The target is a DNA-binding protein, or possibly one domain of it. The site in question combines helices, strands and loops, with acidic side chains beside nonpolar ones.

Target sequence: MTNKKQQNKILLNIYAVLDRPANSFGTPIFLPNEAEAVRTFSRAVNAPNTILGLYPDDFVLCHLGTYDLLLGRFENLSLPKQILAARAVLNSVPVAPAPESEQGGETGEGVESND

The binder is a nanobody, which starts as: QVQLQESGGGLVQAGGSLRLSCAASGRALSDYNTGWFRKAPGKEREFVAAILRGGDKPYYADSVKGRFAFSRDNAKNTVYLQMNSLKPEDTAVYYCVASLHILTMGDPNSPYNYWGQGTQVTVSS

Modelled complex:
Amino acid sequence: MTNKKQQNKILLNIYAVLDRPANSFGTPIFLPNEAEAVRTFSRAVNAPNTILGLYPDDFVLCHLGTYDLLLGRFENLSLPKQILAARAVLNSVPVAPAPESEQGGETGEGVESND
Amino acid sequence: QVQLQESGGGLVQAGGSLRLSCAASGRALSDYNTGWFRKAPGKEREFVAAILRGGDKPYYADSVKGRFAFSRDNAKNTVYLQMNSLKPEDTAVYYCVASLHILTMGDPNSPYNYWGQGTQVTVSS
Repeated sequence: MTNKKQQNKILLNIYAVLDRPANSFGTPIFLPNEAEAVRTFSRAVNAPNTILGLYPDDFVLCHLGTYDLLLGRFENLSLPKQILAARAVLNSVPVAPAPESEQGGETGEGVESND
Repeated sequence: QVQLQESGGGLVQAGGSLRLSCAASGRALSDYNTGWFRKAPGKEREFVAAILRGGDKPYYADSVKGRFAFSRDNAKNTVYLQMNSLKPEDTAVYYCVASLHILTMGDPNSPYNYWGQGTQVTVSS
């Protein structure tokens, strides 16, 4: 059964950051899975000197589709899938808003006044 | 390839104002995230202000909010930084950046970033 048709898929997933006020996406990044995308996004949000961390309600990590490394082909989702906003990964936020157990700080309202 | 040229730096007394300009050639700045970073001796490059591709909202570091105003003139392919109420701690080399990728915008070694040569701002007390 020789290579009549290769069904092997080696895929990268396509992620980009949505700028909500601009309703536009930044340059995509290609990663193996969502866990890696969230890790990469979280590092950028929490690094010093980053717009993402200063304006965490304005930026949303999104999944756009896949790229097939064997065929050199893109397969886009019909619509971008929003994964999570920068606020959801902002590590410096959870301790401030209330004397919460581990829970309350996550929905952290008004911890920043970036606007 | 986009090339950036900053101007407008200099020596100014505390409380004074300066206006920095960054003119681009080769490519339209509207195709990039554009912004200003600064580097003082012994410090890493620090975000100052930016406008992201596709948007009109300026973003500012907390230390300059209310004192600095970022603007973009697409017809002149130029961005500006109006710096008011300057303080000695604003002393730095100010760099203009054009970036394709927000995740690495402040990284001087990222292949997605194009930097100007920098302009010195010195604020004396």

All structures here are computed, and each change in binding reflects how a prediction model rates that variant's interface, with nothing measured. Numbering runs sequentially along each chain, without an antibody scheme, and mutated positions are always the binder's. Each candidate is made from the incumbent, the best design so far, and compared with it.

What happens to predicted affinity when the starting design receives A to T at position 28, H to N at position 101 and T to D at position 104?

Result: It holds about steady, and the starting design stays. Positions 28 and 104 make no lasting target contact before or after. In CDR3, N101 still rests against the target's T27 but lacks the histidine's hydrogen bond to that residue's backbone.

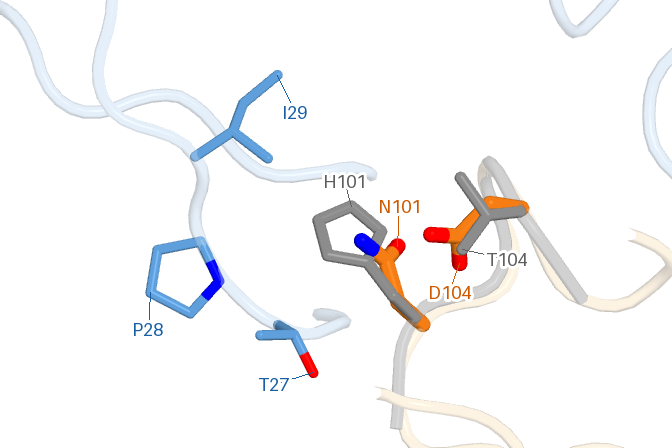
H to N at position 101 and T to D at position 104 near the target's T27, P28 and I29, with old side chains gray, new ones orange and target residues blue. Only one of the repeated predictions is pictured each time, with dashes for its possible hydrogen bonds; the text counts only contacts that most of the models share.

Does a candidate with Y to R at position 59, L to E at position 100 and Y to S at position 112 bind better or worse in the model?

Result: Far better, as predicted, so all three mutations carry forward. In CDR2, Y59 hydrogen-bonds to the target's D19 and D58. R59 makes salt bridges with both while still lying against the target's I51, Y55 and F59. E100 retains the backbone hydrogen bond to the target's T27, and position 112 stays off the interface. Charge pairing is a plausible cause, though this candidate cannot apportion the credit.

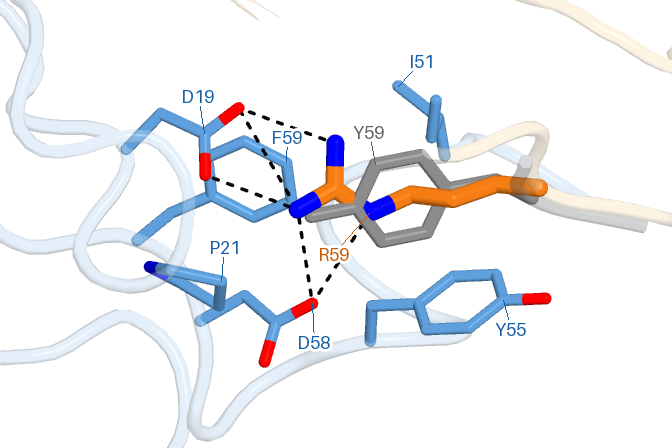
Y to R at position 59, with the target's D19, I51, Y55, D58 and F59.

Would you keep or drop a candidate with A to W at position 50, R to V at position 59 and I to M at position 102?

Result: Drop it; predicted binding suffers badly, and the model cannot place the binder reliably. Valine cannot form the salt bridges of R59. Tryptophan may crowd the target's I51, which A50 only grazes, and methionine may fit the nonpolar patch under I102 differently. Any of these could contribute.

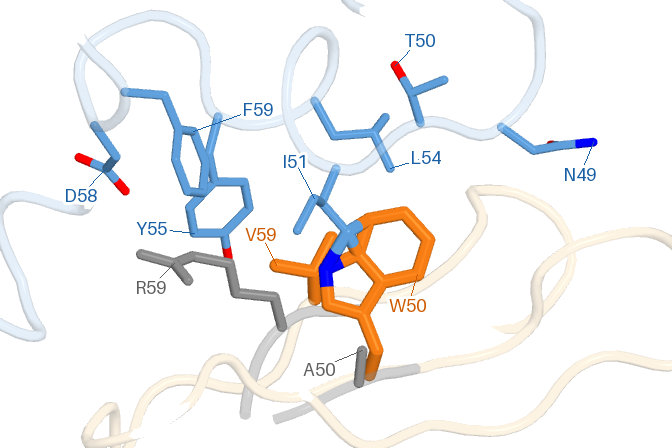
R to V at position 59 and A to W at position 50, near the target's I51, Y55 and D58.

Claim: R to H at position 59 improves predicted binding. Agree or disagree?

Result: Disagree; predicted binding is far worse, with no dependable docking. Histidine is shorter than arginine and mostly neutral, so it probably cannot bridge the target's D19 and D58.

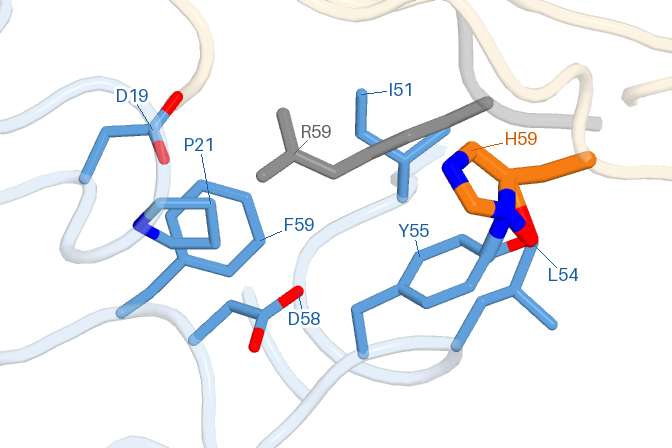
R to H at position 59, with the target's D19, Y55 and D58.

How does computed affinity respond to R to T at position 53?

Result: It barely moves, and the incumbent stays. In CDR2, R53 hydrogen-bonds to the target's T27, whereas threonine makes no lasting contact. That bond appears dispensable.

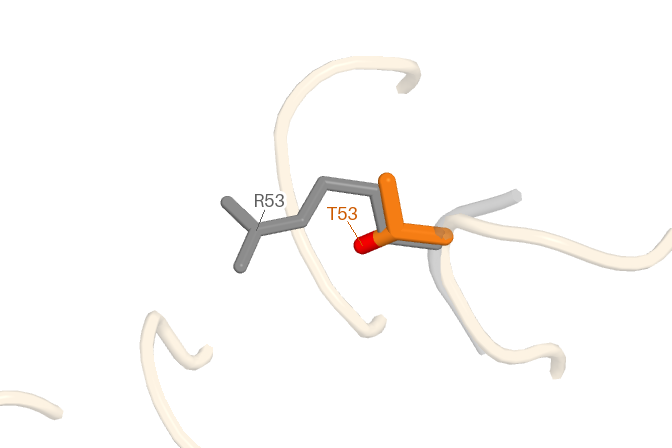
R to T at position 53, with the old binder laid onto the new pose and no target residue near enough to draw.

Suppose you are considering ordering E to R at position 100. Should you expect better or worse binding?

Result: Worse; predicted binding drops, and E100 stays. The hydrogen bond to the target's T27 survives, since it uses the binder's backbone, and the binder's H101 gains a contact with the target's E112. These contacts do not explain the loss.

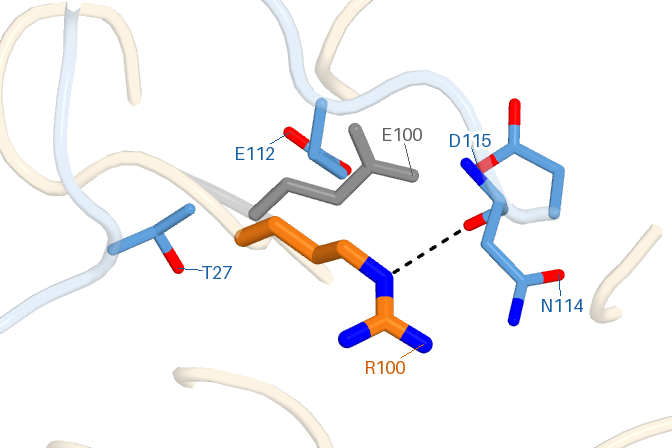
E to R at position 100, with the old binder laid onto the new pose, near the target's T27, E112, N114 and D115.

Would you keep or drop K to I at position 57?

Result: Keep it; predicted binding improves, making this the incumbent. K57, in CDR2, pairs with the target's D58 in the starting design but has no lasting contact once R59 is present. Isoleucine settles against the target's P21 and A22, small nonpolar residues that probably suit it better than a flexible, charged chain.

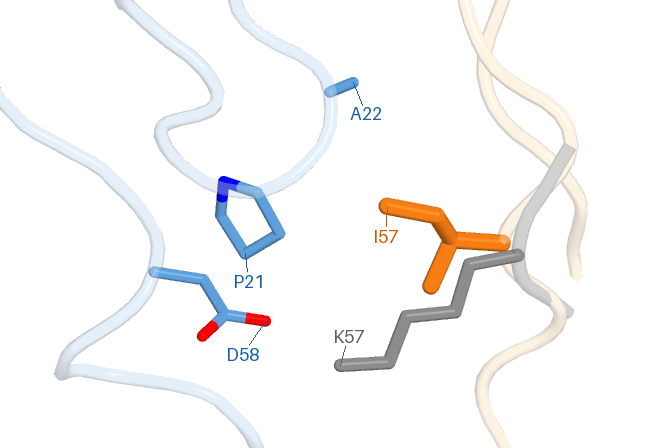
K to I at position 57, with the target's P21, A22 and D58.

Claim: I to R at position 57, R to Y at position 59 and E to L at position 100 together improve modelled binding. Agree or disagree?

Result: Disagree; modelled binding is far worse. R57 forms a salt bridge with the target's D58 and touches P21, but gives up A22. Y59 offers the target's D19 a hydrogen bond in place of both salt bridges, while L100 keeps its backbone bond. Moving the positive charge to position 57 apparently does not cover the combined losses.

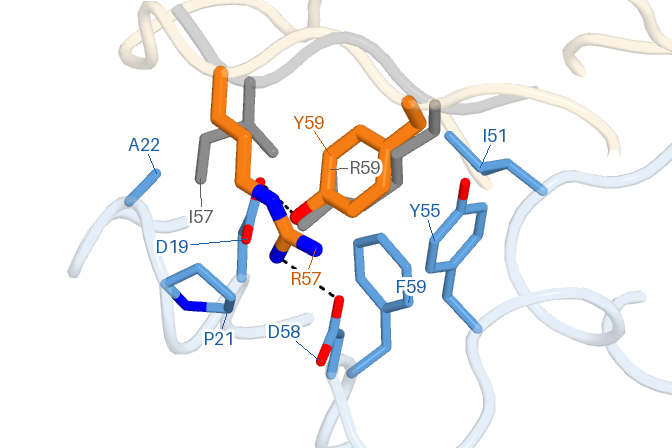
R to Y at position 59 and I to R at position 57, with the target's D19, P21, A22 and D58.

What does R to G at position 59 do to predicted affinity?

Result: It falls sharply, and the binder's placement becomes uncertain. Glycine removes both the charge that meets the target's D19 and D58 and the chain that covers its I51, Y55 and F59.

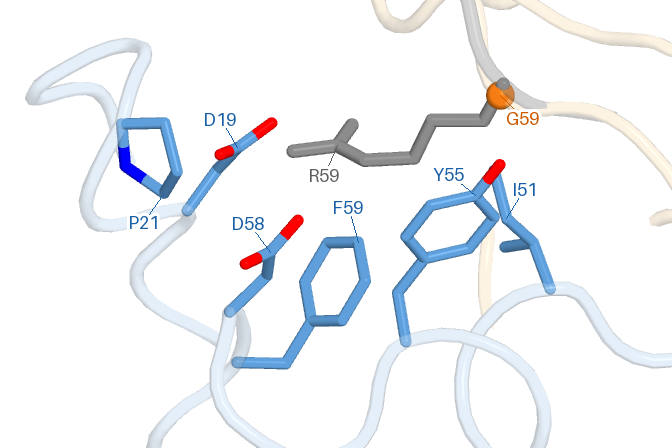
R to G at position 59, laid onto the earlier design's pose, with the target's D19, D58 and F59.

Is R to Y at position 59, on its own, expected to bind better or worse than the incumbent?

Result: Far worse, by the prediction. Tyrosine still contacts the target's I51, Y55 and F59 and hydrogen-bonds to D19, but both salt bridges vanish. This isolated reversal supports arginine as a major source of the earlier three-mutation gain.

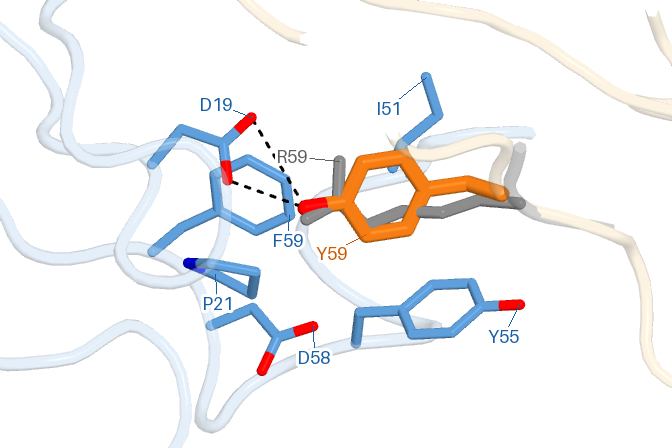
R to Y at position 59, with the target's D19, I51, Y55, D58 and F59.

Keep or drop R to P at position 53?

Result: Drop it; computed binding suffers. The hydrogen bond to the target's T27 goes, but threonine loses it too without penalty. The likelier cause is proline's constraint on the CDR2 backbone.

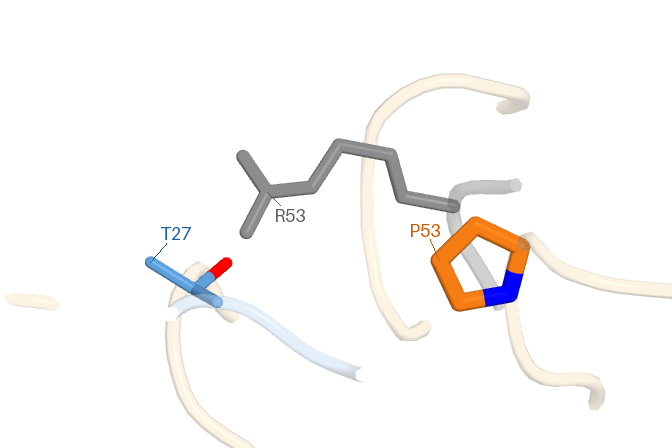
R to P at position 53, with the target's T27.

Claim: G to Q at position 54 gives a better predicted binder. Agree or disagree?

Result: Disagree; predicted binding is worse. G54, in CDR2, only brushes the target's A22 and S24, while glutamine presses against S24. An added contact need not help: space may be tight, or the loop may need glycine's flexibility.

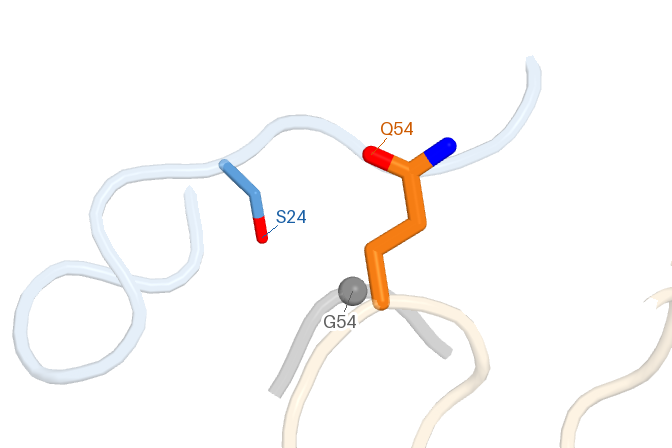
G to Q at position 54, with the target's S24.

What happens to modelled affinity with L to K at position 103?

Result: It plunges, and no trustworthy complex emerges. In CDR3, L103 nestles among the target's V17, I29, F41 and A44. Lysine would bring a charge into this hydrophobic pocket, probably at a high cost in lost hydration.

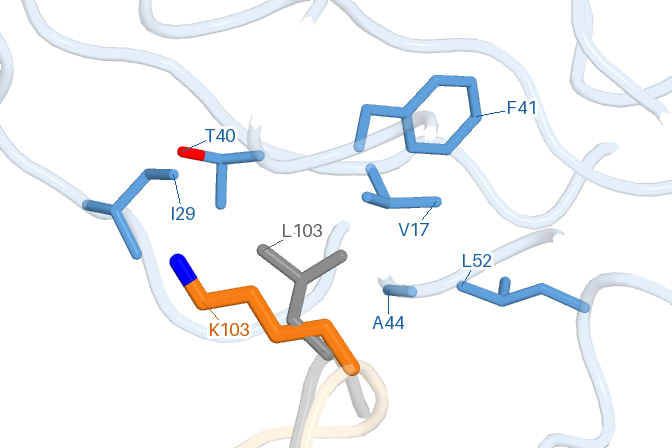
L to K at position 103, laid onto the earlier design's pose, with the target's V17, I29, F41 and A44.

If you ordered L to G at position 52, would you expect better or worse binding?

Result: Far worse; predicted binding collapses, with no reliable placement. The binder's L52, in CDR2, lies against the target's I51 and F59, and glycine likely leaves a gap there.

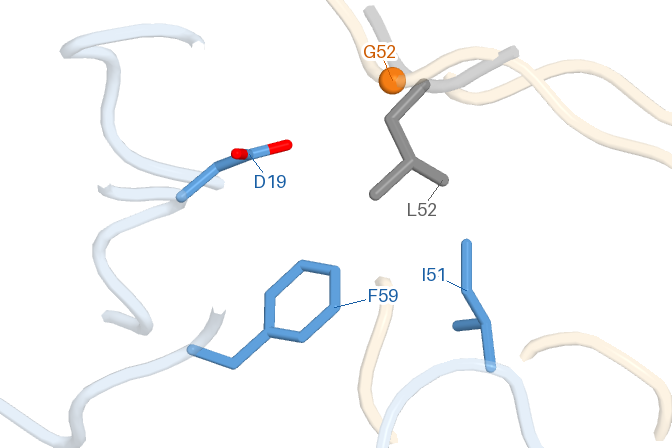
L to G at position 52, with the target's D19, I51 and F59.

Would you keep or drop R to L at position 59?

Result: Drop it; predicted binding is much weaker, and the docking is uncertain. Leucine is nonpolar like arginine's stalk but offers nothing to the target's D19 and D58. Hydrophobic bulk alone seems insufficient.

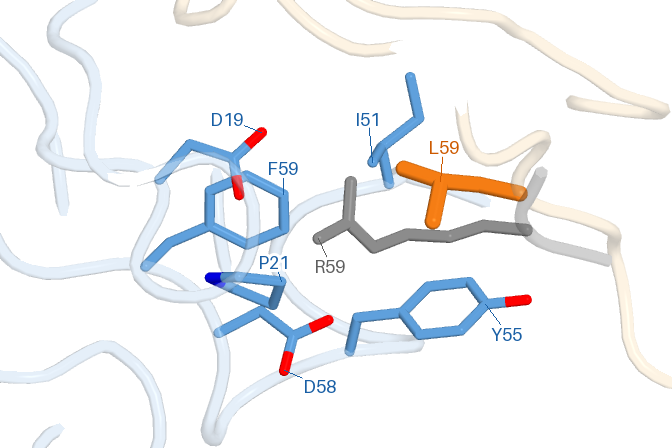
R to L at position 59, with the target's D19, I51, D58 and F59.

Claim: H to Q at position 101 improves computed binding. Agree or disagree?

Result: Agree; computed binding is better, and this becomes the incumbent. H101 by now merely leans on the target's T27, whereas Q101 hydrogen-bonds to its backbone. Glutamine may have reach that the shorter asparagine lacks, although the pose also shifts, so the bond may be only part of the reason.

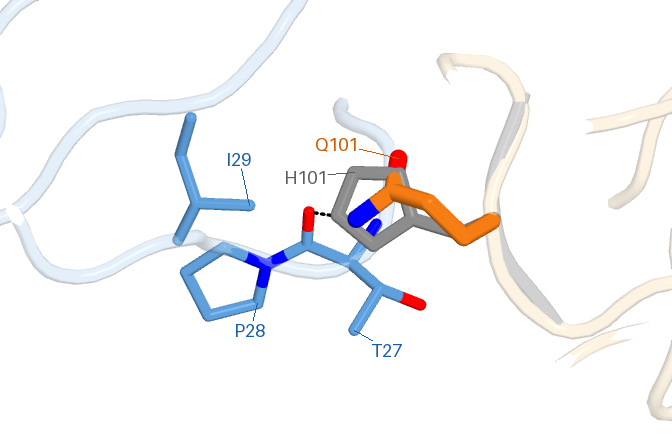
H to Q at position 101, with the old binder laid onto the new pose, near the target's T27, P28 and I29.

How does predicted affinity change with L to H at position 52?

Result: It falls steeply, so leucine stays. Histidine hydrogen-bonds to the target's D19 but abandons I51 and F59, and the binder's I57 loses the target's A22. As with glycine, the loss of nonpolar contact probably matters most.

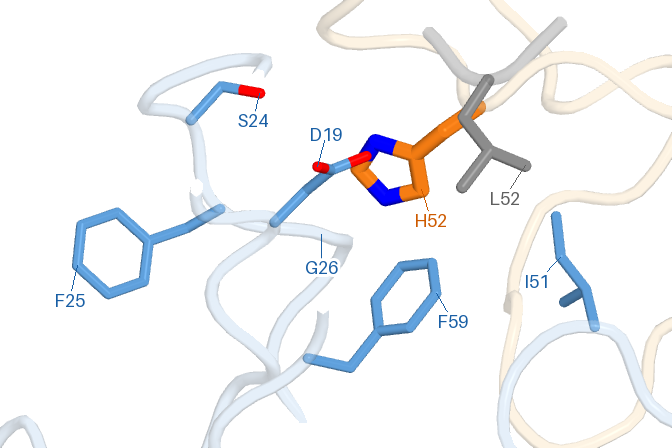
L to H at position 52, with the target's D19, I51 and F59.

The best design overall carries I57, R59, E100, Q101 and S112, and is predicted to bind far better than the start, with a confidently modelled interface.

Final sequence: QVQLQESGGGLVQAGGSLRLSCAASGRALSDYNTGWFRKAPGKEREFVAAILRGGDIPRYADSVKGRFAFSRDNAKNTVYLQMNSLKPEDTAVYYCVASEQILTMGDPNSPSNYWGQGTQVTVSS

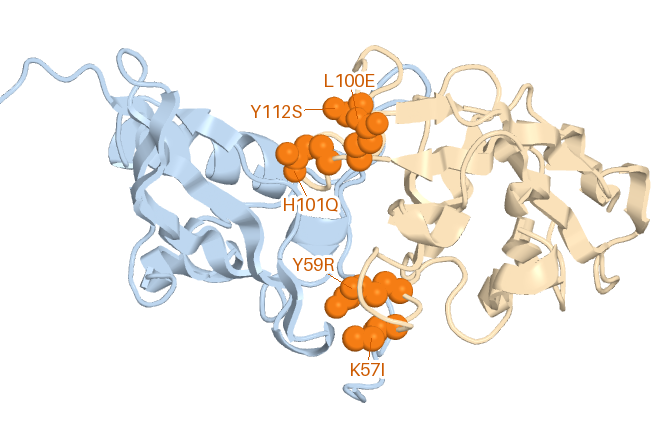
The whole final complex, with the target pale blue, the binder pale orange and side chains that differ from the start as orange spheres.

Against this target, the predictions most clearly favor arginine at binder position 59, pairing with the target's D19 and D58 while covering I51, Y55 and F59. They also favor nonpolar side chains around it: leucine at 52 against the target's I51 and F59, isoleucine at 57 against P21 and A22, and leucine at 103 in the pocket of V17, I29, F41 and A44. The binder's I102 adds to this surface, though it is never varied alone. Near the target's T27, glutamine is preferred at 101, and glutamate over arginine at 100.

The predictions argue against replacing the binder's R59 with an uncharged residue, putting a charge at 103, shrinking position 52 or making it polar, placing proline at 53, or enlarging G54 to glutamine.